# Mutating a nanobody against UPF0758 protein SP_1088

The target is the MPN domain of UPF0758 protein SP_1088 from Streptococcus pneumoniae serotype 4.

Target sequence: SILSSQKLAKKMQQELGDKKQEHLVALYLNTQNQIIHQQTIFIGSVTRSIAEPREILHYAIKHMATSLILVHNHPSGAVAPSQNDDHVTKLVKEACELMGIVLLDHLIVSHSNYFSYREKTDL

Starting nanobody, numbered sequentially: QVQLQESGGGLVQAGGSLRLSCAASGRTSNIFLTGWFRQAPGKEREFVAAILRSSDYTNYADSVKGRFTISRDNAKNTVYLQMNSLKPEDTAVYYCAAFARYSGGNGETYWGQGTQVTVSS

Folding the sequences together gives this model.
């Protein structure tokens, strides 16, 4: 089952928090909120032109996921969302809704901290 | 920029079939995803089925799996929903929606006006 935002963020901090580039990763979940697949979507600065909802949704359908969580790291250490992060979140949320997939959260992680859209916004 | 028009709704007895059409016009080349939703009176709009434009990948709500089939005809810019074995609980206004992506990475969702489907017992 999916854990709290804090527990998931700690796991993802261990995986991504020390990386020198941004990594955009999708976690795909089944109806029991178990993570069934993890996919690196892009490595490099996250922008709305690079985040590709078609690719993200492709993996969701391929693995029969019902929901997904986006995760990316900020090498700077600051976890406040950028305008590009907000745009990507909105873009992916809208595409997921039309495909019948739930975007459960978008986590931004660093070595020492995290931000959760589910915790801090109306996601 | 994109206009969607549903058609094919109507009154049908339980066990019957209907085929809904969603015709797209305007800047349709940017559409990569089309879905069907429905809303019964007093209820929230719910997902029914969706299809990715570039592949055969589809998704269906559990309540319609095995009874409904979504398909597309790219030459007519039209997406279809074949509804078989209809039940009174399928009664709703059915909406199509399309998601388009434009240069600069922006995305936009477009909705049709809806078509009424009524299934009598």
């Amino acid at each position: 089952s999916i854990l709290s935002s804090q527990k998931l963020a700690k796991k993802m901090q261990q995986e991504l928090g020390d990386k020198k580039q941004e990594h955009l990763v999708a976690l795909y979940l089944n109806t029991q909120n178990q993570i069934i697949h993890q996919q690196t979507i892009f490595i490099g600065s996250v922008t709305r032109s690079i985040a590709e909802p078609r690719e993200i949704l492709h993996y969701a359908i391929k693995h029969m996921a019902t929901s997904l969580i986006l995760v990316h790291n900020h090498p700077s250490g600051a976890v406040a969302p950028s305008q590009n992060d907000d745009h990507v979140t909105k873009l992916v949320k809208e595409a997921c809704e039309l495909m019948g997939i739930v975007l459960l959260d978008h986590l931004i992680v660093s070595h020492s901290n995290y931000f959760s859209y589910r915790e801090k916004t109306d996601l | 920029q994109v206009q969607l028009q549903e058609s094919g709704g109507g009154l049908v007895q339980a066990g019957g079939s209907l085929r809904l059409s969603c015709a797209a016009s305007g800047r349709t080349s940017n559409i990569f995803l089309t879905g069907w939703f429905r809303q019964a009176p007093g209820k929230e709009r719910e997902f029914v089925a969706a299809i990715l434009r570039s592949s055969d990948y589809t998704n269906y709500a559990d309540s319609v799996k095995g009874r409904f089939t979504i398909s597309r005809d790219n030459a007519k810019n039209t997406v279809y929903l074949q509804m078989n074995s209809l039940k009174p609980e399928d009664t709703a206004v059915y909406y199509c929606a399309a998601f388009a992506r434009y240069s600069g990475g922006n995305g936009e969702t477009y909705w049709g006006q809806g078509t009424q489907v009524t299934v009598s017992s």

Every structure and binding effect here is computed, not measured.

## F32L, L52V and G105S

Binding to the target under F32L, L52V and G105S is predicted to be impaired. In CDR1, the smaller leucine keeps the target's R54 but lets go of P53. In CDR2, valine retains target M99 and adds R54. In CDR3, position 105 loses its backbone hydrogen bond to target H87. The losses may outweigh the gains, and the starting design remains our template.

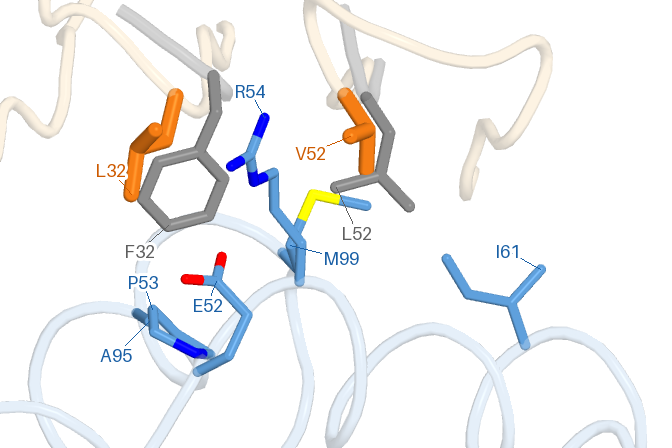
F32L and L52V near target P53, R54 and M99, with old side chains gray, new ones orange and target residues blue. Only one of the repeated predictions is pictured each time, with dashes for its possible hydrogen bonds; the discussion ignores those that don't recur across predictions.

## F32Y and G107P

F32Y with G107P, applied to this binder, yields a far looser predicted binder, with no reliable placement on the target. Tyrosine adds a hydroxyl to a ring that lay against target P53 and R54. Proline stiffens CDR3 where glycine only grazed target L91 and E94. Either could be responsible.

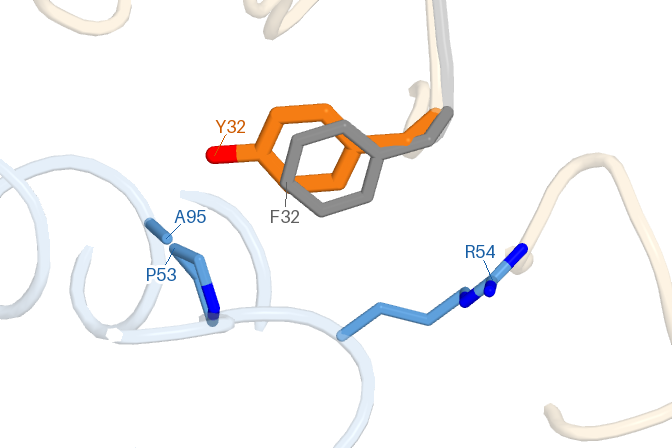
F32Y overlaid on the template's pose, near target P53, R54 and A95.

## F32S and A98F

In the presence of F32S and A98F, modelled binding appears diminished. Serine keeps target R54 but loses P53. In CDR3, phenylalanine at 98 scarcely meets the target's L98, just like alanine, while binder A97 and T109 lose their contacts with that leucine. The extra bulk seems to buy nothing.

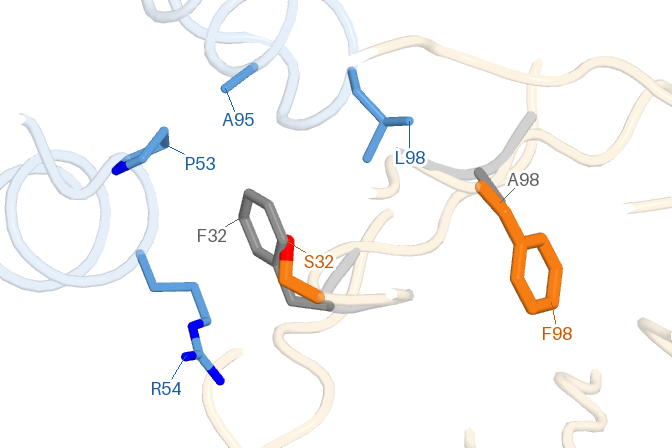
F32S and A98F with target P53, R54, A95 and L98.

## Y57E and T109V

Now Y57E and T109V are being evaluated, and the result is predicted to bind more tightly than the template. In CDR2, glutamate keeps tyrosine's contacts with target H58 and I61 and adds a hydrogen bond to H58, a natural partner for a carboxylate. In CDR3, valine trades threonine's hydroxyl for a methyl and touches target E94 as well as L98. Either may help, and we carry both forward as the new template.

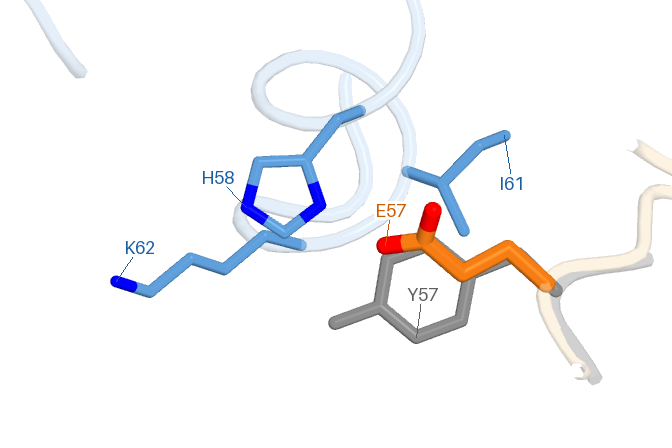
Y57E beside target H58, I61 and K62.

## F32Y, E57F and N59S

When you put F32Y, E57F and N59S into the binder, predicted affinity falls sharply and the pose becomes uncertain. Phenylalanine cannot hydrogen-bond to target H58, and serine may be too short to replace CDR2's N59, which bonds to the backbone of target M99. Tyrosine at 32 is also a suspect again.

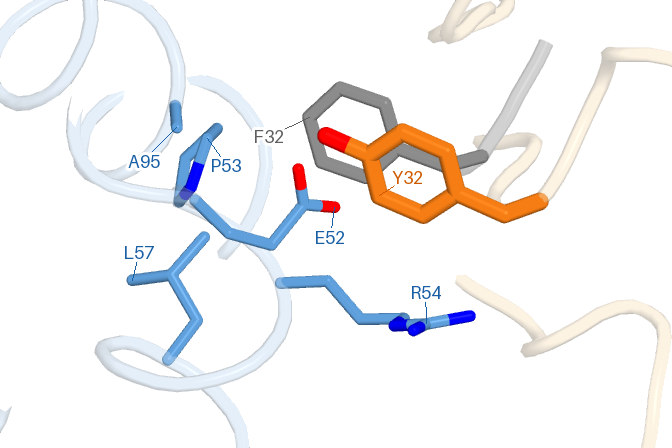
F32Y near target P53, R54 and L57.

## F32L, L52I and N106T

Binding under F32L, L52I and N106T is predicted to improve. Leucine at 32 again keeps only target R54. Isoleucine at 52 holds target M99 and exchanges L57 for R54 and I61, while binder L33 picks up L57. In CDR3, position 106 stays marginal, and A97 and V109 lose target L98.

F32L also appeared in our first variant, so its companions or the changed template probably matter. Isoleucine, branched like valine but longer, may fit this greasy patch better. All three mutations join the template.

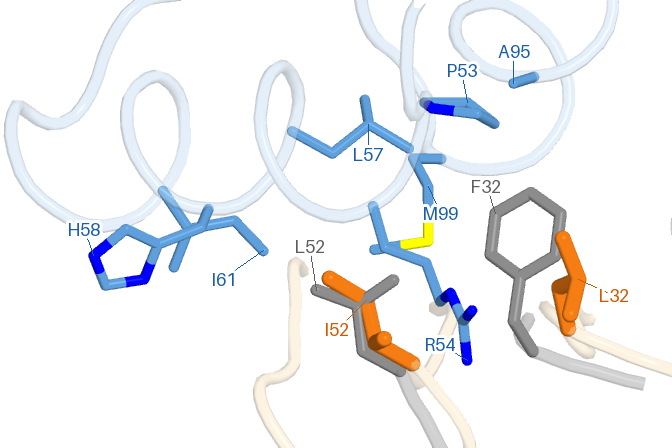
L52I and F32L among target R54, L57, I61 and M99.

## L32I and L33P

L32I with L33P yields a much looser predicted binder that cannot be placed with confidence. Binder L33, in CDR1, sat among target L57, A95, L98 and M99. Proline shortens that hydrophobic reach and constrains the backbone, which seems the likelier problem, although isoleucine also adds branching beside it.

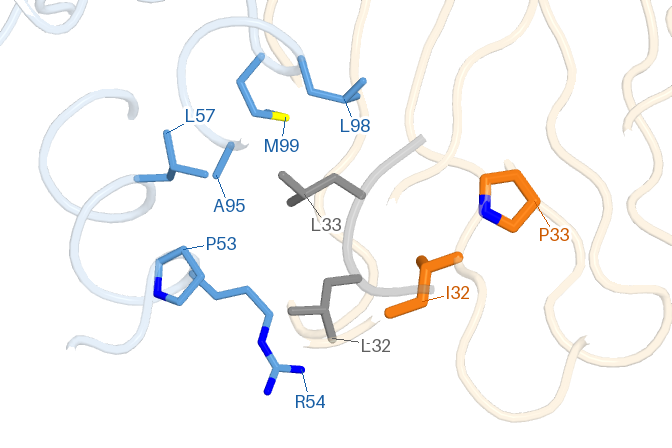
L33P and L32I overlaid on the template's pose, near target R54, L57, L98 and M99.

## E57A, T106V and G107Q

In the presence of E57A, T106V and G107Q, computed binding appears essentially unaffected. Alanine keeps target I61 but gives up H58, and valine at 106 remains peripheral. Glutamine at 107 forms hydrogen bonds to target R48 and E94 and rests against L91. These gains may offset the loss, or the H58 bond may matter little. We keep the template.

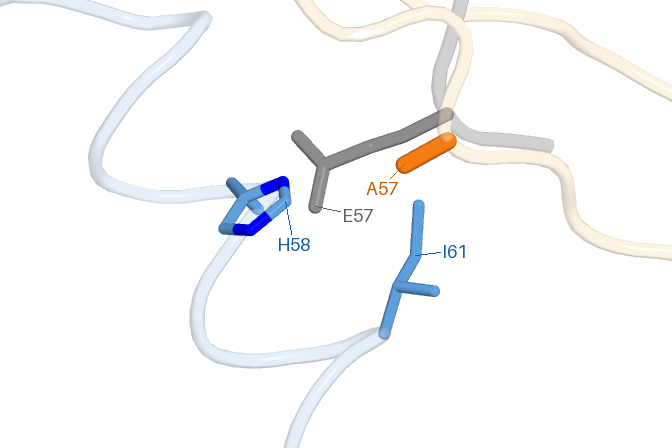
E57A beside target H58 and I61.

## S54Y, N59M and A98S

Here we evaluate S54Y, N59M and A98S, and the model gives a far looser binder with no dependable pose. Binder S54, in CDR2, and A98 only brushed target R54 and L98, respectively. The clearest chemical cost is at 59, where methionine lacks the amide needed for the bond to target M99's backbone.

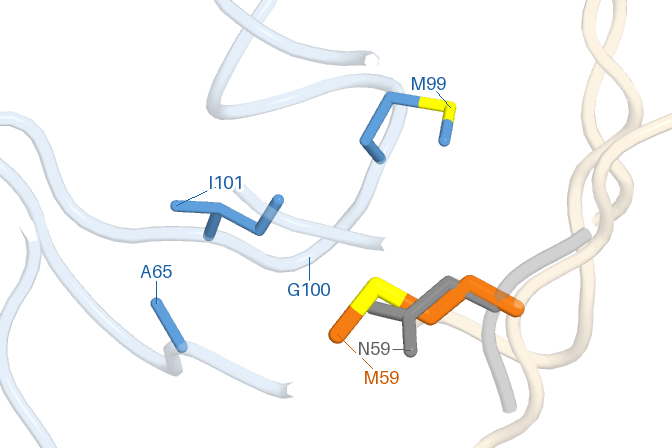
N59M near target M99, G100 and I101.

## L32H, A98E and F99V

When you introduce L32H, A98E and F99V, expected affinity drops steeply, and no convincing complex emerges. The F99 ring in CDR3 covered target L91, E94, A95 and L98, a stretch of helix that valine probably cannot span. Glutamate also brings charge near target L98, and histidine puts a polar ring beside target R54.

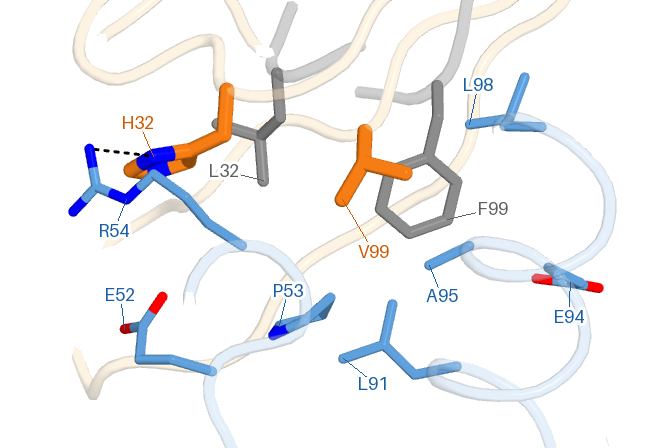
F99V and L32H with target R54, L91, E94, A95 and L98.

## A50M, N59M and G105T

Binding under A50M, N59M and G105T is predicted to be severely impaired, and the pose is unreliable. Binder A50, in CDR2, sat against target M99, where a long side chain may not fit. Methionine at 59 again removes the amide, and threonine may restrict CDR3 at a glycine that hardly met the target.

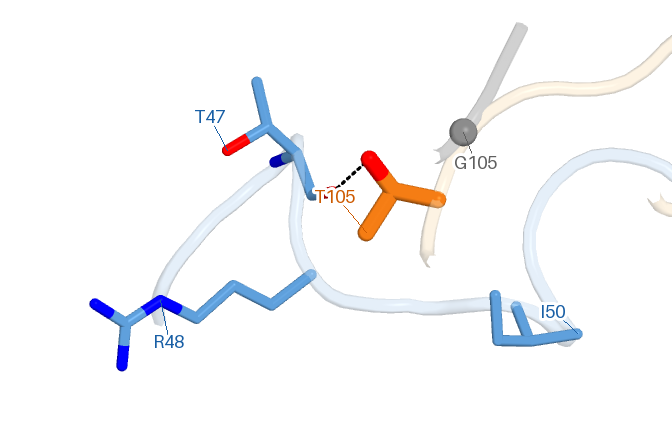
G105T near target T47, R48 and I50.

## I51V and G105S

I51V with G105S yields a predicted binder about equivalent to the template, which we keep. Position 51, in CDR2, only skims target M99 with either side chain. Position 105 shifts from grazing target L91 to grazing R48. Modest changes at these fringe positions seem tolerated.

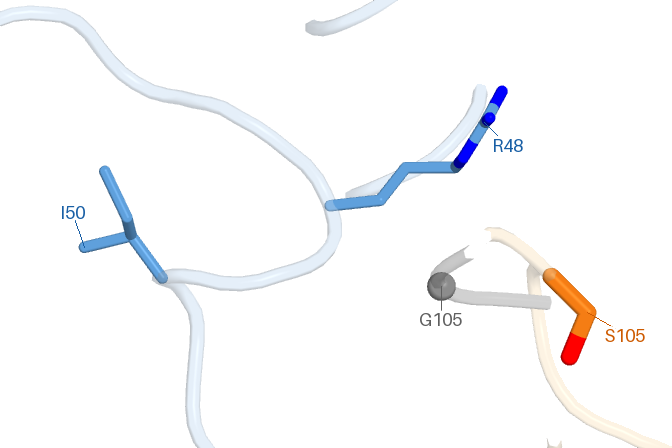
G105S beside target R48 and I50.

## A50S, I52V and S54H

In the presence of A50S, I52V and S54H, modelled binding appears greatly diminished, without a trustworthy pose. Serine puts a hydroxyl against the nonpolar target M99, valine trims the side chain that bridged target R54, I61 and M99, and histidine adds bulk near R54. Together they may spoil the fit of CDR2.

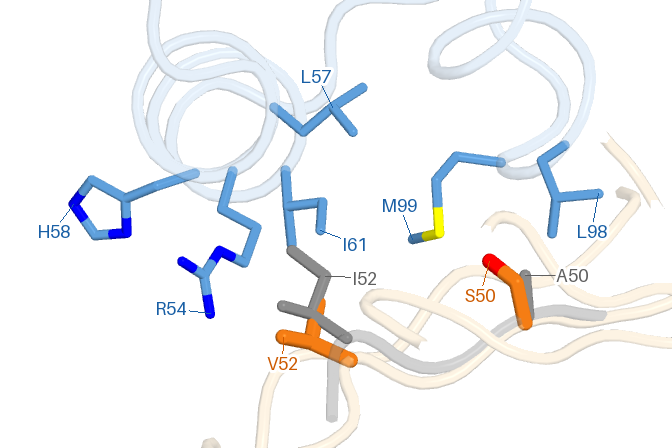
I52V and A50S overlaid on the template's pose, near target R54, I61 and M99.

## T34N, A50N and F99Y

This variant carries T34N, A50N and F99Y, and it is predicted to bind far more loosely, in no well-defined position. Binder T34, in CDR1, was only on the edge of target L98. The other two mutations bring polar groups to largely nonpolar contacts, an amide by target M99 and a hydroxyl by L91 and A95, where burying them could be costly.

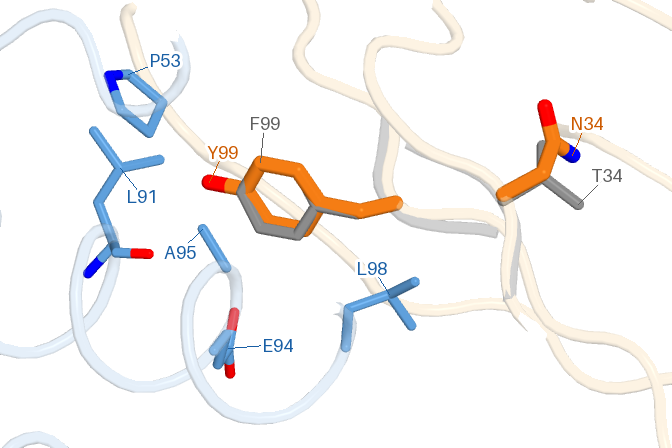
F99Y and T34N overlaid on the template's pose, near target L91, E94, A95 and L98.

## L33K and F99M

When you put in L33K and F99M, predicted affinity plunges and the model finds no credible pose. Lysine brings a charge to the hydrophobic cluster of target L57, A95, L98 and M99. Methionine stays nonpolar but lacks phenylalanine's flat face. Both replaced residues touched target A95 and L98, so the damage may compound.

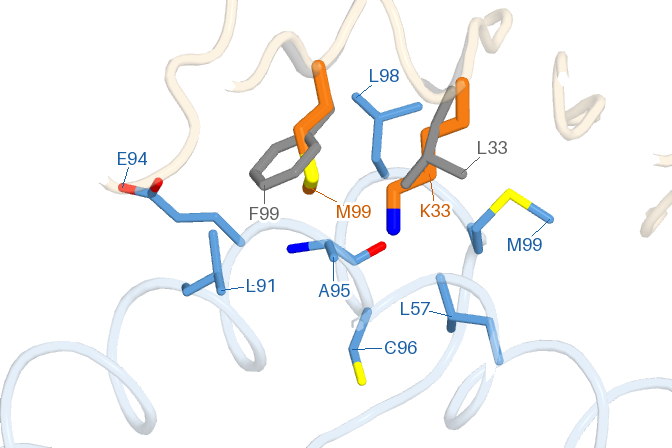
F99M and L33K overlaid on the template's pose, near target L57, A95, L98 and M99.

## L32Y and T58L

Binding under L32Y and T58L is predicted to be strongly impaired, again with an uncertain pose. Binder T58, in CDR2, made only glancing contact with target I61, which explains little. Every variant with tyrosine at 32 has fared this way, suggesting that it suits the site by target R54 poorly, although it never appears alone.

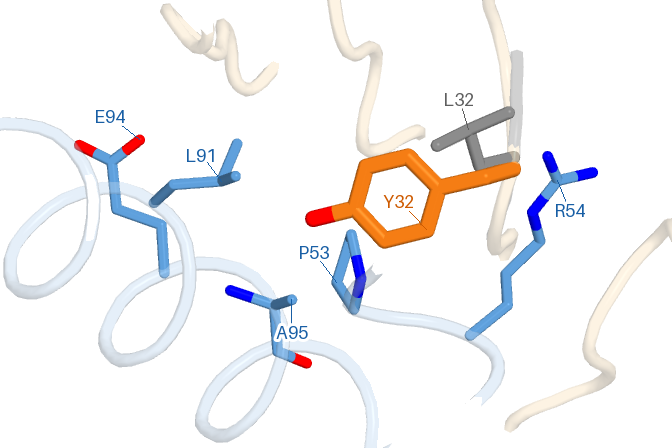
L32Y overlaid on the template's pose, near target P53, R54 and A95.

## What this target wants

The best design carries F32L, L52I, Y57E, N106T and T109V. It is predicted to bind far better than the starting nanobody, with a confidently modelled interface.

Final sequence: QVQLQESGGGLVQAGGSLRLSCAASGRTSNILLTGWFRQAPGKEREFVAAIIRSSDETNYADSVKGRFTISRDNAKNTVYLQMNSLKPEDTAVYYCAAFARYSGGTGEVYWGQGTQVTVSS

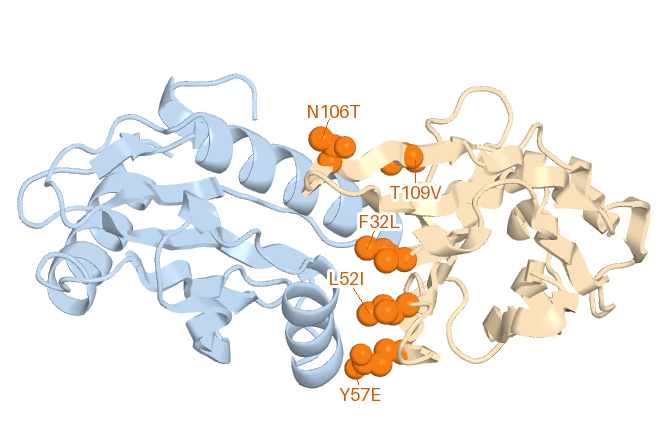
The final complex, with the target pale blue, the binder pale orange and the mutated side chains as orange spheres.

The predictions favor hydrophobic coverage of the target's helices, centered on L98 and M99. On the binder, that means leucine at 33, phenylalanine at 99, a small alanine at 50 and isoleucine at 52. Framework F37 and F47, never varied, complete the patch, and leucine at 32 rests against target R54.

Around this core, the favored design keeps specific polar partners. Binder N59 bonds to the backbone of target M99, while R101, also never varied, pairs with target E52 and the backbone of A51. Binder E57 bonds to target H58 but appears replaceable when CDR3 changes too. Positions 51 and 105 to 107 allow some latitude.

The predictions disfavor tyrosine at 32, proline or charge at 33, larger or polar residues at 50, and replacing N59 or F99. Since every variant combines mutations, these preferences are inferences from recurring patterns and chemistry.